Side-chain substitutions in a minibinder against a DUF4258 protein

The target is a DUF4258 domain-containing protein from Cyanophyceae.

Target sequence: MTQHLSDYQNRSIRLSKERLAHILEHPEMVELASQIAKVLQEPQVVRQSSSDRRVQLYYCYYEQSMVGAKWLCVVVKHLPDDALIITAYLTDKIKQGVDLWQNQ

Starting binder sequence: DNDEDDFSFEIWILEIMVELAEEKNKKEFIKIAKRLLTKLLKRIENSDEDYDDLIKEVKKLLKELKKIKKKLKKQ

Predicted complex (target, then binder):
């Protein structure tokens, strides 16, 4: 089963059950998984991956995760007729890349 | 600002979490899922609109979680 979420540019982004299950294998993601939709809709930063131009990294900062203050990164691959979440994780740093969006 | 879509996504996440709890014998998921489902139910019941179908889905998941908890306790 697959869910369709909207991002900040109203693009449809797919999240499959299989991708969600892999995200939830990380204990720190269990309580934040519902926030994936908000990260897509209202990202603080979106960057293009330097290693794959079709990949965009959506970031929001969360001060009170299970592991302290962290960025929630949602990794989205954009294809000509499709877009899908590859993974999501918590990180201390935003990866280098071309800035596509910054919410002030 | 579609609260129904936000609630539906949260319910779907929790449904998957309940499935993983049983499939992978993850007792910690049961405790977390129960807390999150209880909070979600209150948020849906306190909303300005009636989401009776969503309330039924959350209550169904809480019942399933209770059955899974009993099953894992016997292992």
């Amino acid at each position: 089963m697959t869910q369709h979420l909207s991002d900040y540019q109203n693009r449809s982004i797919r999240l499959s059950k299989e991708r969600l299950a892999h995200i939830l294998e990380h204990p720190e993601m269990v309580e934040l998984a519902s926030q994936i939709a908000k990260v897509l809709q209202e990202p603080q930063v979106v960057r293009q991956s330097s290693s794959d131009r079709r990949v965009q990294l959506y970031y929001c900062y969360y001060e009170q995760s299970m592991v302290g203050a962290k960025w929630l990164c949602v990794v989205v691959k954009h294809l000509p007729d499709d877009a899908l979440i590859i993974t999501a994780y918590l990180t201390d740093k935003i990866k280098q890349g071309v800035d596509l969006w910054q919410n002030q | 600002d579609n609260d129904e879509d936000d609630f539906s996504f949260e319910i779907w996440i929790l449904e998957i979490m309940v499935e993983l709890a049983e499939e992978k014998n993850k007792k910690e998921f049961i405790k977390i899922a129960k807390r999150l489902l209880t909070k979600l139910l209150k948020r849906i019941e306190n909303s300005d609109e009636d989401y009776d179908d969503l309330i039924k889905e959350v209550k169904k998941l809480l019942k399933e979680l209770k059955k899974i908890k009993k099953k894992l306790k016997k292992q």

All structures, and every gain, loss or tie described here, are computed estimates rather than measurements.

Step 1 applies I16L, M17D, E19N and L36Y to the starting binder, our first reference. I16 rests on target K17 and L20, M17 meets target V30, L36 grazes that same valine, and E19 forms a salt bridge with target K17. The variant ranks far worse, with no reliable binding pose. Placing aspartate against a nonpolar patch and removing a charge pair may both contribute.

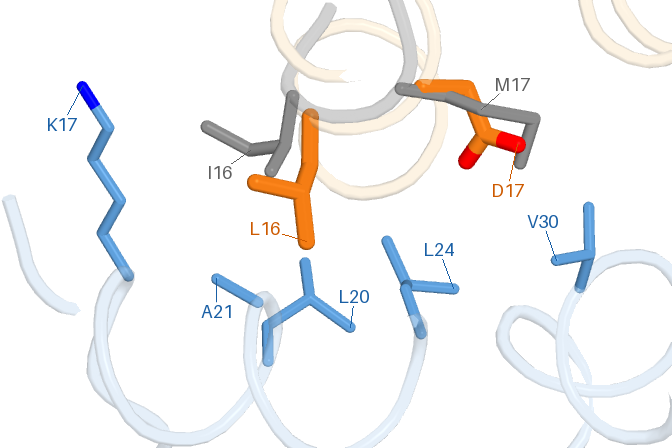
I16L and M17D, overlaid on the earlier pose near target K17, L20, A21, L24 and V30, with old side chains gray, new ones orange and target residues blue. Only one of the repeated predictions is pictured each time, with dashes for its possible hydrogen bonds; the discussion ignores those that don't recur across predictions.

Step 2 combines F9K, E19Y, I32H and L36W. F9 lies against target L5, L15, S34 and A37, I32 contacts target V30, and E19 and L36 sit as before. Predicted affinity falls sharply, and the binder cannot be placed with confidence. A charged lysine is probably a poor match for the largely nonpolar site around F9.

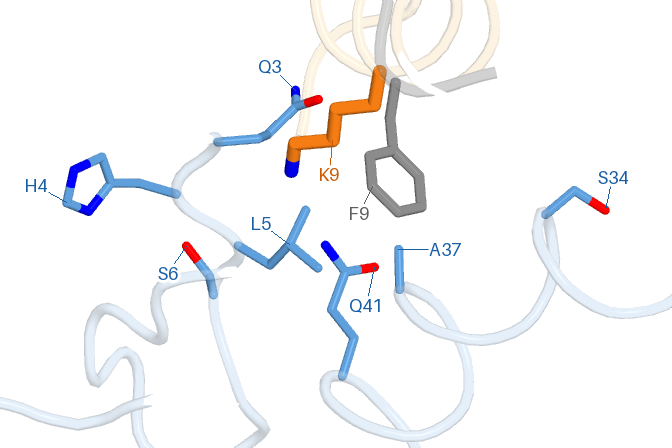
F9K near target L5, S34 and A37.

Step 3 tests E10N, W12N, I13M and F29W. E10 touches target S34, while W12 spreads across target M1, Q3, L15, S16, K17 and L20. I13 meets target L20, A33 and S34, and F29 meets target V30. The set is predicted to be deleterious. N12 keeps only target Q3 and M13 loses target L20, which likely outweighs W29 reaching target L24.

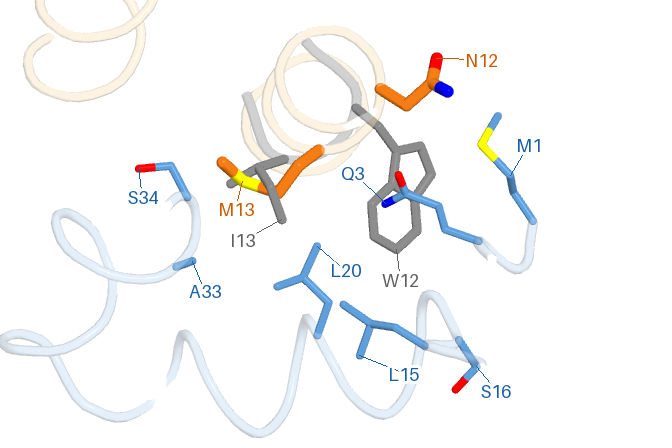
W12N and I13M among target M1, Q3, L15, L20, A33 and S34.

Step 4 introduces I16L, F29V, I32D and R35I. I16 lies on target K17 and L20, F29 and I32 flank target V30, and R35 pairs with target E31. This design ranks worse. L16 adds target A21 and L24, but the other new residues hold no lasting contact, suggesting that the binder's second helix loses its grip.

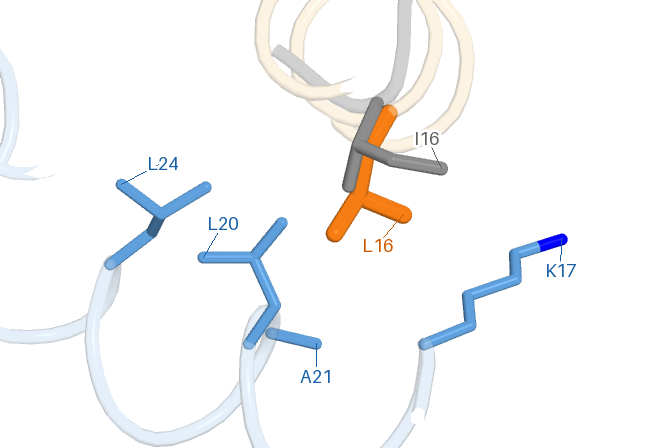
I16L beside target K17, L20, A21 and L24.

Step 5 makes I13V, I16T and K26M. The isoleucines both touch target L20 and its surroundings, while K26, in a loop, has no stable partner. Predicted affinity rises, and this becomes the reference. V13 keeps its contacts, T16 adds target A21 and L24, and binder K24 gains a salt bridge to target E25. M26 makes no lasting contact. The shorter side chains may let the first helix settle closer.

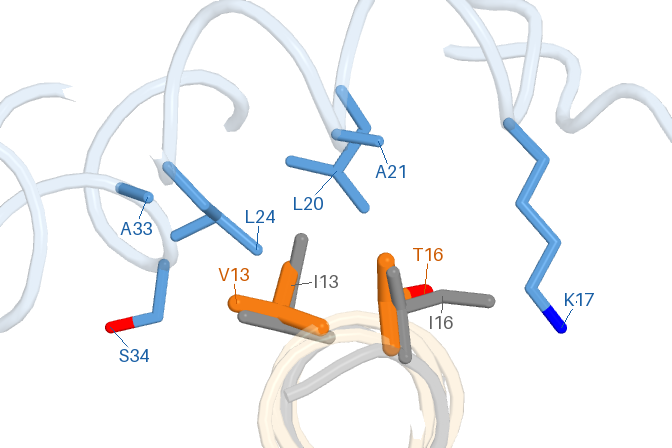
I16T and I13V against target K17, L20, A21, L24, A33 and S34.

Step 6 brings E10W, K24R and L36D. E10 sits on target S34, K24 pairs with target E25, and L36 only brushes target V30 and E31. The variant is predicted to destabilize the complex strongly. Contacts change little and so do not explain the loss. Aspartate at position 36 may disturb the binder's own hydrophobic core.

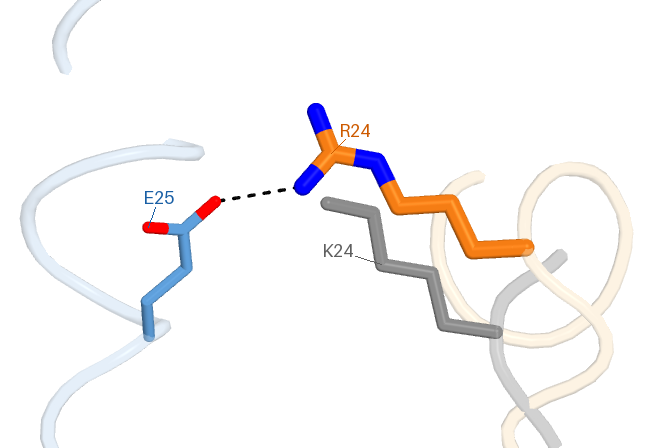
K24R facing target E25.

Step 7 tries F9D, T16L, E19Y and K24Y. F9 occupies the site around target L5, L15 and I36, T16 lies between target K17 and L24, and E19 and K24 pair with target K17 and E25. It ranks far worse and yields no dependable pose. Likely costs include a charge in the nonpolar site and the removal of both salt bridges.

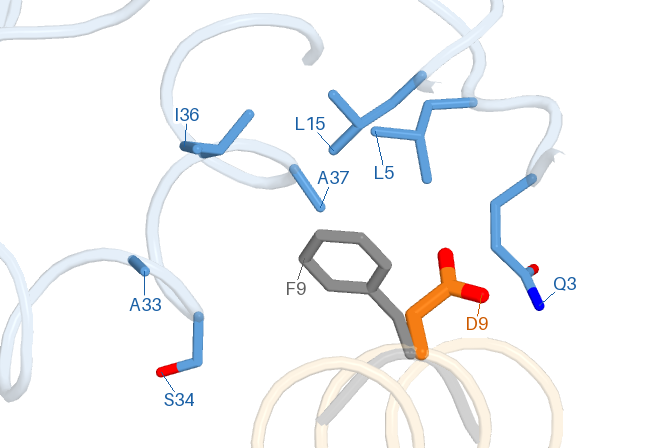
F9D, overlaid on the earlier pose near target L5, L15, I36 and A37.

Step 8 joins W12S, T16Q, L20Y and R35A. W12 covers the patch around target M1 and L15, T16 and binder L20 share target A21 and L24, and R35 pairs with target E31. Predicted affinity drops steeply, leaving the pose uncertain. Serine cannot cover what a ring does, and the larger residues at 16 and 20 may crowd the target helix.

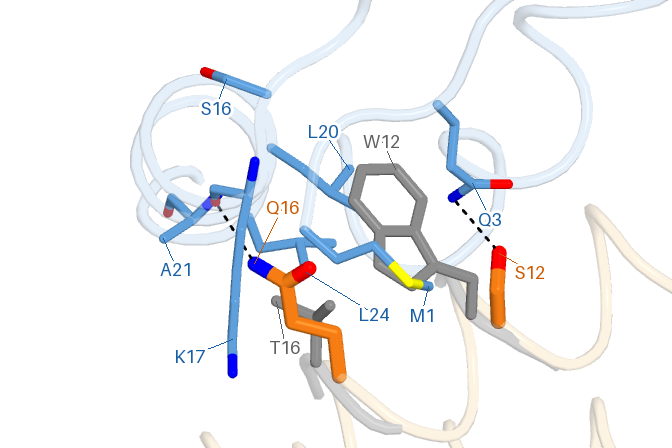
T16Q and W12S near target M1, Q3, K17, L20, A21 and L24.

Step 9 consists of N2A, W12F, L20V and I68V. W12 and binder L20 sit as just described, while N2 and I68 have no regular target contact. The combination is predicted to be beneficial and becomes the reference. F12 keeps all the tryptophan's partners except target S16, V20 retains target A21, and binder E15 gains a salt bridge to target K17. Trimming bulk while staying hydrophobic may improve the fit, though no single substitution can be credited.

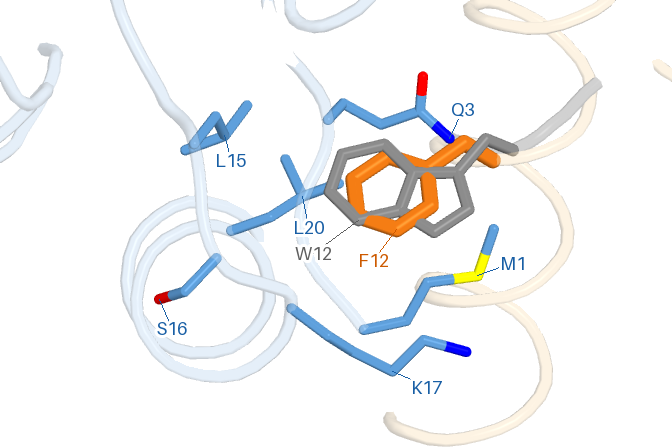
W12F against target M1, Q3, L15, S16, K17 and L20.

Step 10 examines F12Y, V13L and V20H. F12 covers the patch around target L15, V13 touches target L20 and A33, and V20 touches target A21. The result ranks far worse, without a trustworthy pose. Each replacement is larger and two add polar groups, which this close-fitting face may not accommodate.

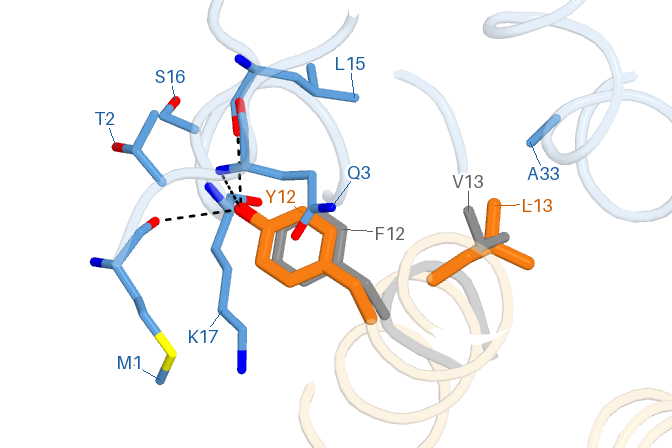
F12Y and V13L near target M1, Q3, L15, K17 and A33.

Step 11 uses F9Y, E15Q, F29M and R35K. F9 fills its nonpolar site, F29 spans target L24, P27 and V30, and E15 and R35 pair with target K17 and E31. The predicted effect is neutral, so the reference stays. Y9 keeps most of its packing and hydrogen-bonds to the backbone of target A33. That may offset the loss of both salt bridges and M29 retaining only target L24.

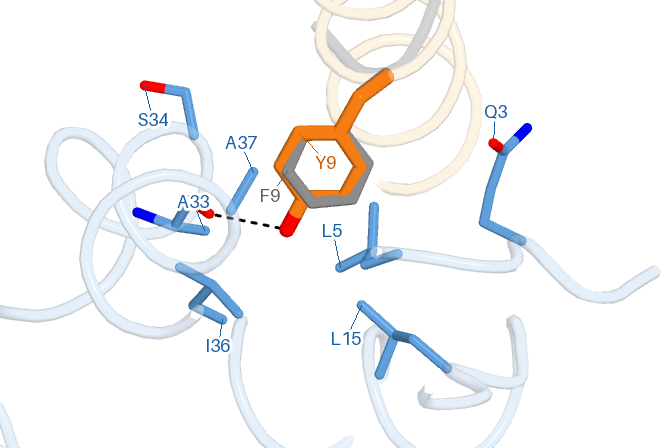
F9Y among target L5, L15, A33, S34, I36 and A37.

Step 12 pairs V13L with I32T. V13 contacts target L20 and A33, and I32 contacts target V30. Predicted affinity falls a long way. Yet L13 adds target L24 and S34, and T32 keeps its partner, so more contacts need not mean a better design. Leucine's shape may fit badly here, or threonine may weaken the binder's second helix.

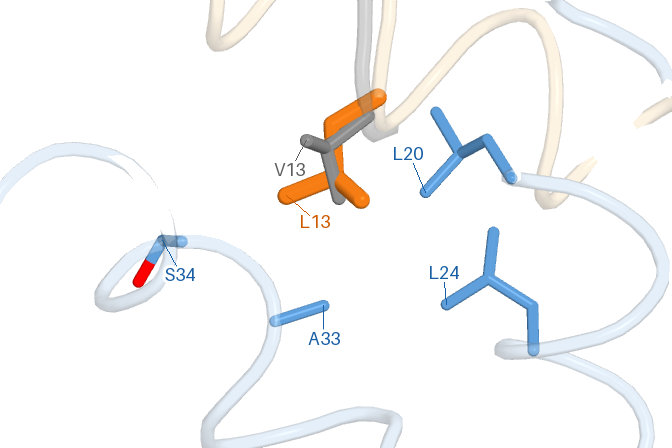
V13L beside target L20, L24, A33 and S34.

Step 13 applies E19K, V20A, K24R and I32V. E19 and K24 pair with target K17 and E25, while V20 and I32 rest on target A21 and V30. The set is predicted to be strongly deleterious. R24 and V32 keep their partners, but K19 loses its contact and A20 scarcely reaches the target. Charge reversal near target K17 and thinner packing are plausible causes.

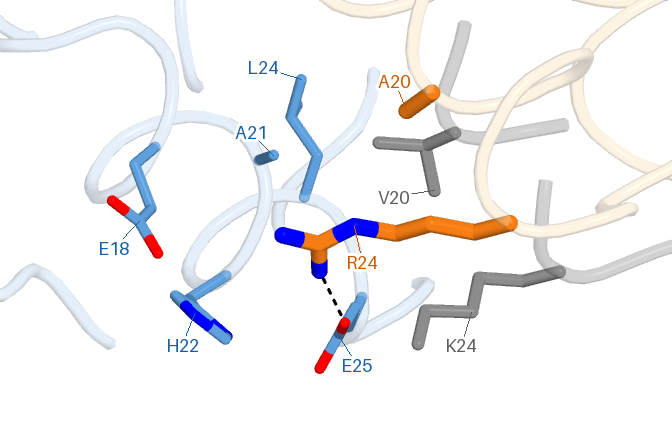
K24R and V20A near target A21, L24 and E25.

Step 14 tests E10R, M26Y and R35N. E10 and M26 lightly touch target S34 and E25, respectively, and R35 pairs with target E31. The variant ranks worse. R10 hydrogen-bonds to target S34 and Y26 remains peripheral, which apparently does not repay the salt bridge lost at position 35.

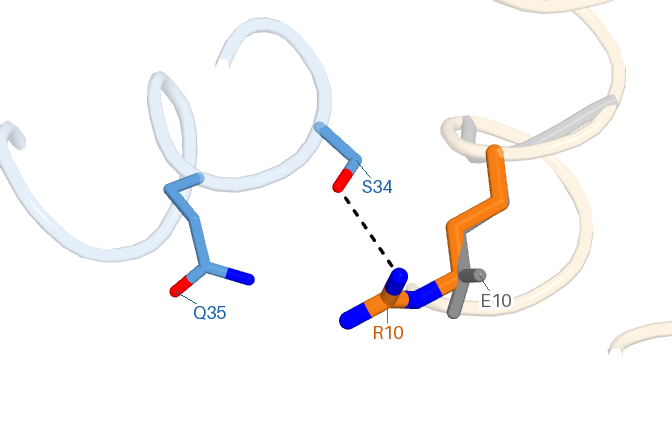
E10R next to target S34 and Q35.

Step 15 makes M17A and F29E. Both old side chains lie on target L24 and V30, and F29 also reaches target P27. The pair is predicted to stabilize the complex and is carried forward. A17 and E29 keep only target V30, and the salt bridges from E15 and R35 drop out. However, V20 now reaches target L24 and E25, so removing bulk may allow a closer approach.

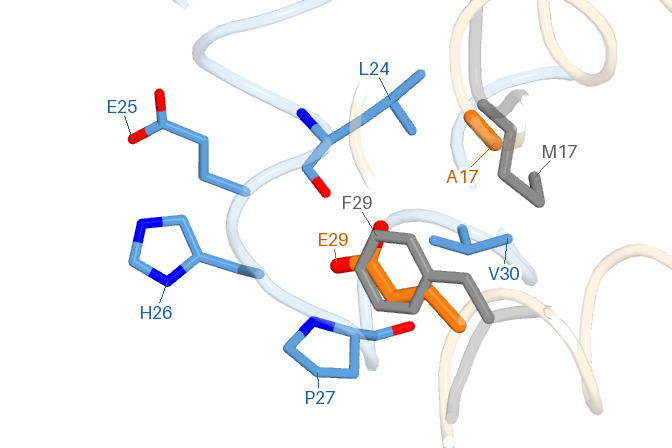
F29E and M17A near target L24, P27 and V30.

Step 16 combines E10L, K24E and E29L. E10 touches target S34, K24 pairs with target E25, and E29 touches target V30. Predicted affinity declines sharply. The leucines keep those contacts and the E15 and R35 salt bridges return, but A17 loses target V30 and E24 now sits beside target E25. Repulsion between the glutamates is the likeliest cause.

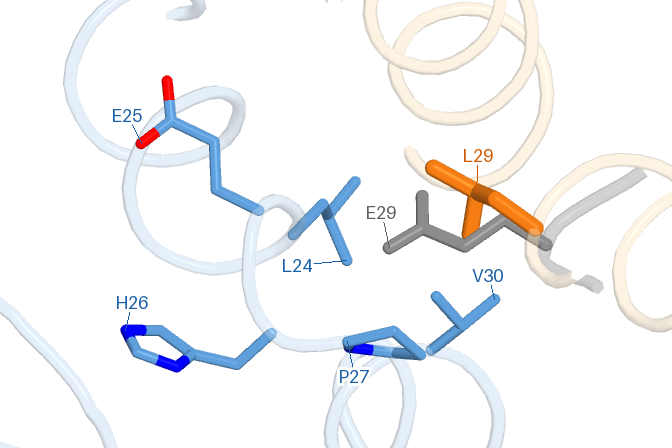
E29L near target L24, P27 and V30.

Step 17 introduces D1S, K31P, D48K and E64K, all at positions without a stable target contact. The design ranks better and becomes the reference. The new residues likewise make no lasting contact, while I32 gains target E31, M26 loses target P27 and L36 loses target V30. These shifts do not clearly explain the gain. Proline near the start of the second helix, or the more positive overall charge, may act indirectly.

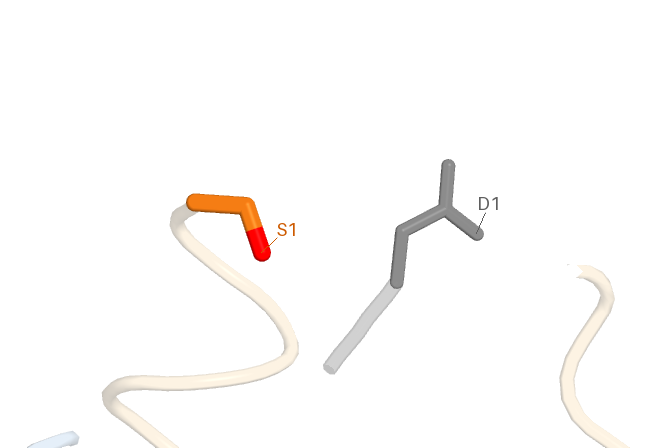
D1S, with the old binder overlaid on the new pose and no target residue close enough to draw.

Step 18 tries F12W, M26K and E28R. F12 rests on target M1, Q3, K17 and L20, M26 on target E25, and E28 on target P27. Predicted affinity is essentially unchanged, and the reference is kept. W12 adds target L15 and S16, and K26 hydrogen-bonds to the backbone of target E25, but T16 loses a hydrogen bond to target K17. Either ring seems acceptable at position 12.

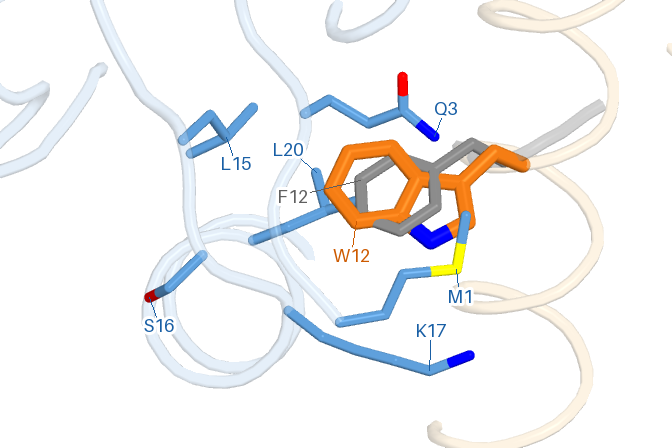
F12W against target M1, Q3, L15, S16, K17 and L20.

Step 19 brings E10R, E29K, I32V and L36A. E10 touches target S34, E29 and I32 share target P27 and V30, and I32 also reaches target E31 and M66. L36 meets target E31. The variant ranks far worse. R10 and K29 gain hydrogen bonds, but positions 29 and 32 lose target P27 and A36 loses contact altogether. Reduced packing, perhaps also inside the binder, probably dominates.

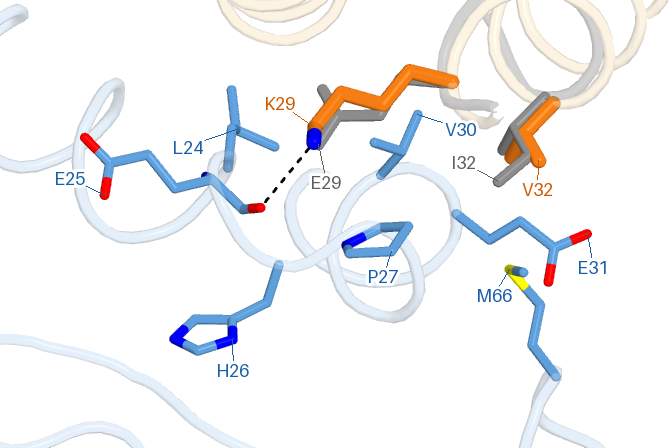
E29K and I32V near target E25, P27, V30, E31 and M66.

The best design is the one from step 17, which also carries the substitutions of steps 5, 9 and 15. It ranks far better than the start, and its interface is predicted with confidence.

Final binder sequence: SADEDDFSFEIFVLETAVEVAEEKNMKEEIPIAKRLLTKLLKRIENSKEDYDDLIKEVKKLLKKLKKVKKKLKKQ

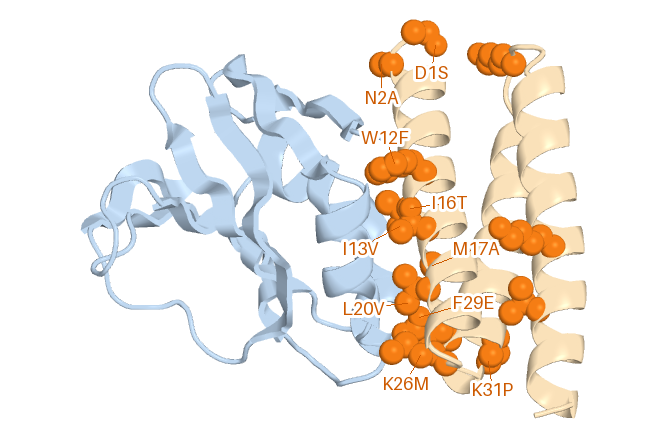
The final complex, with the target pale blue, the binder pale orange and side chains that differ from the start as orange spheres.

Since substitutions always came in groups, the preferences at individual positions are inferences. The predictions favor aromatic rings on the binder's first helix: phenylalanine, or perhaps tyrosine, at 9 against target L5, L15 and A37, and phenylalanine or tryptophan at 12 against target M1, Q3, K17 and L20. Further along, they favor compact residues, with V13 on target A33, T16 and V20 along target A21 and L24, and A17 on target V30. On the second helix, glutamate serves at 29, while I32 and L36 appear worth keeping.

Around this packing, the favored design sets E15 and E19 against target K17, K24 against target E25 and R35 against target E31, with the pairs at 19 and 24 looking least dispensable. The predictions argue against a charge at position 9, a small polar residue at 12, leucine at 13, large polar rings at 20, and reversing the charge at 19 or 24.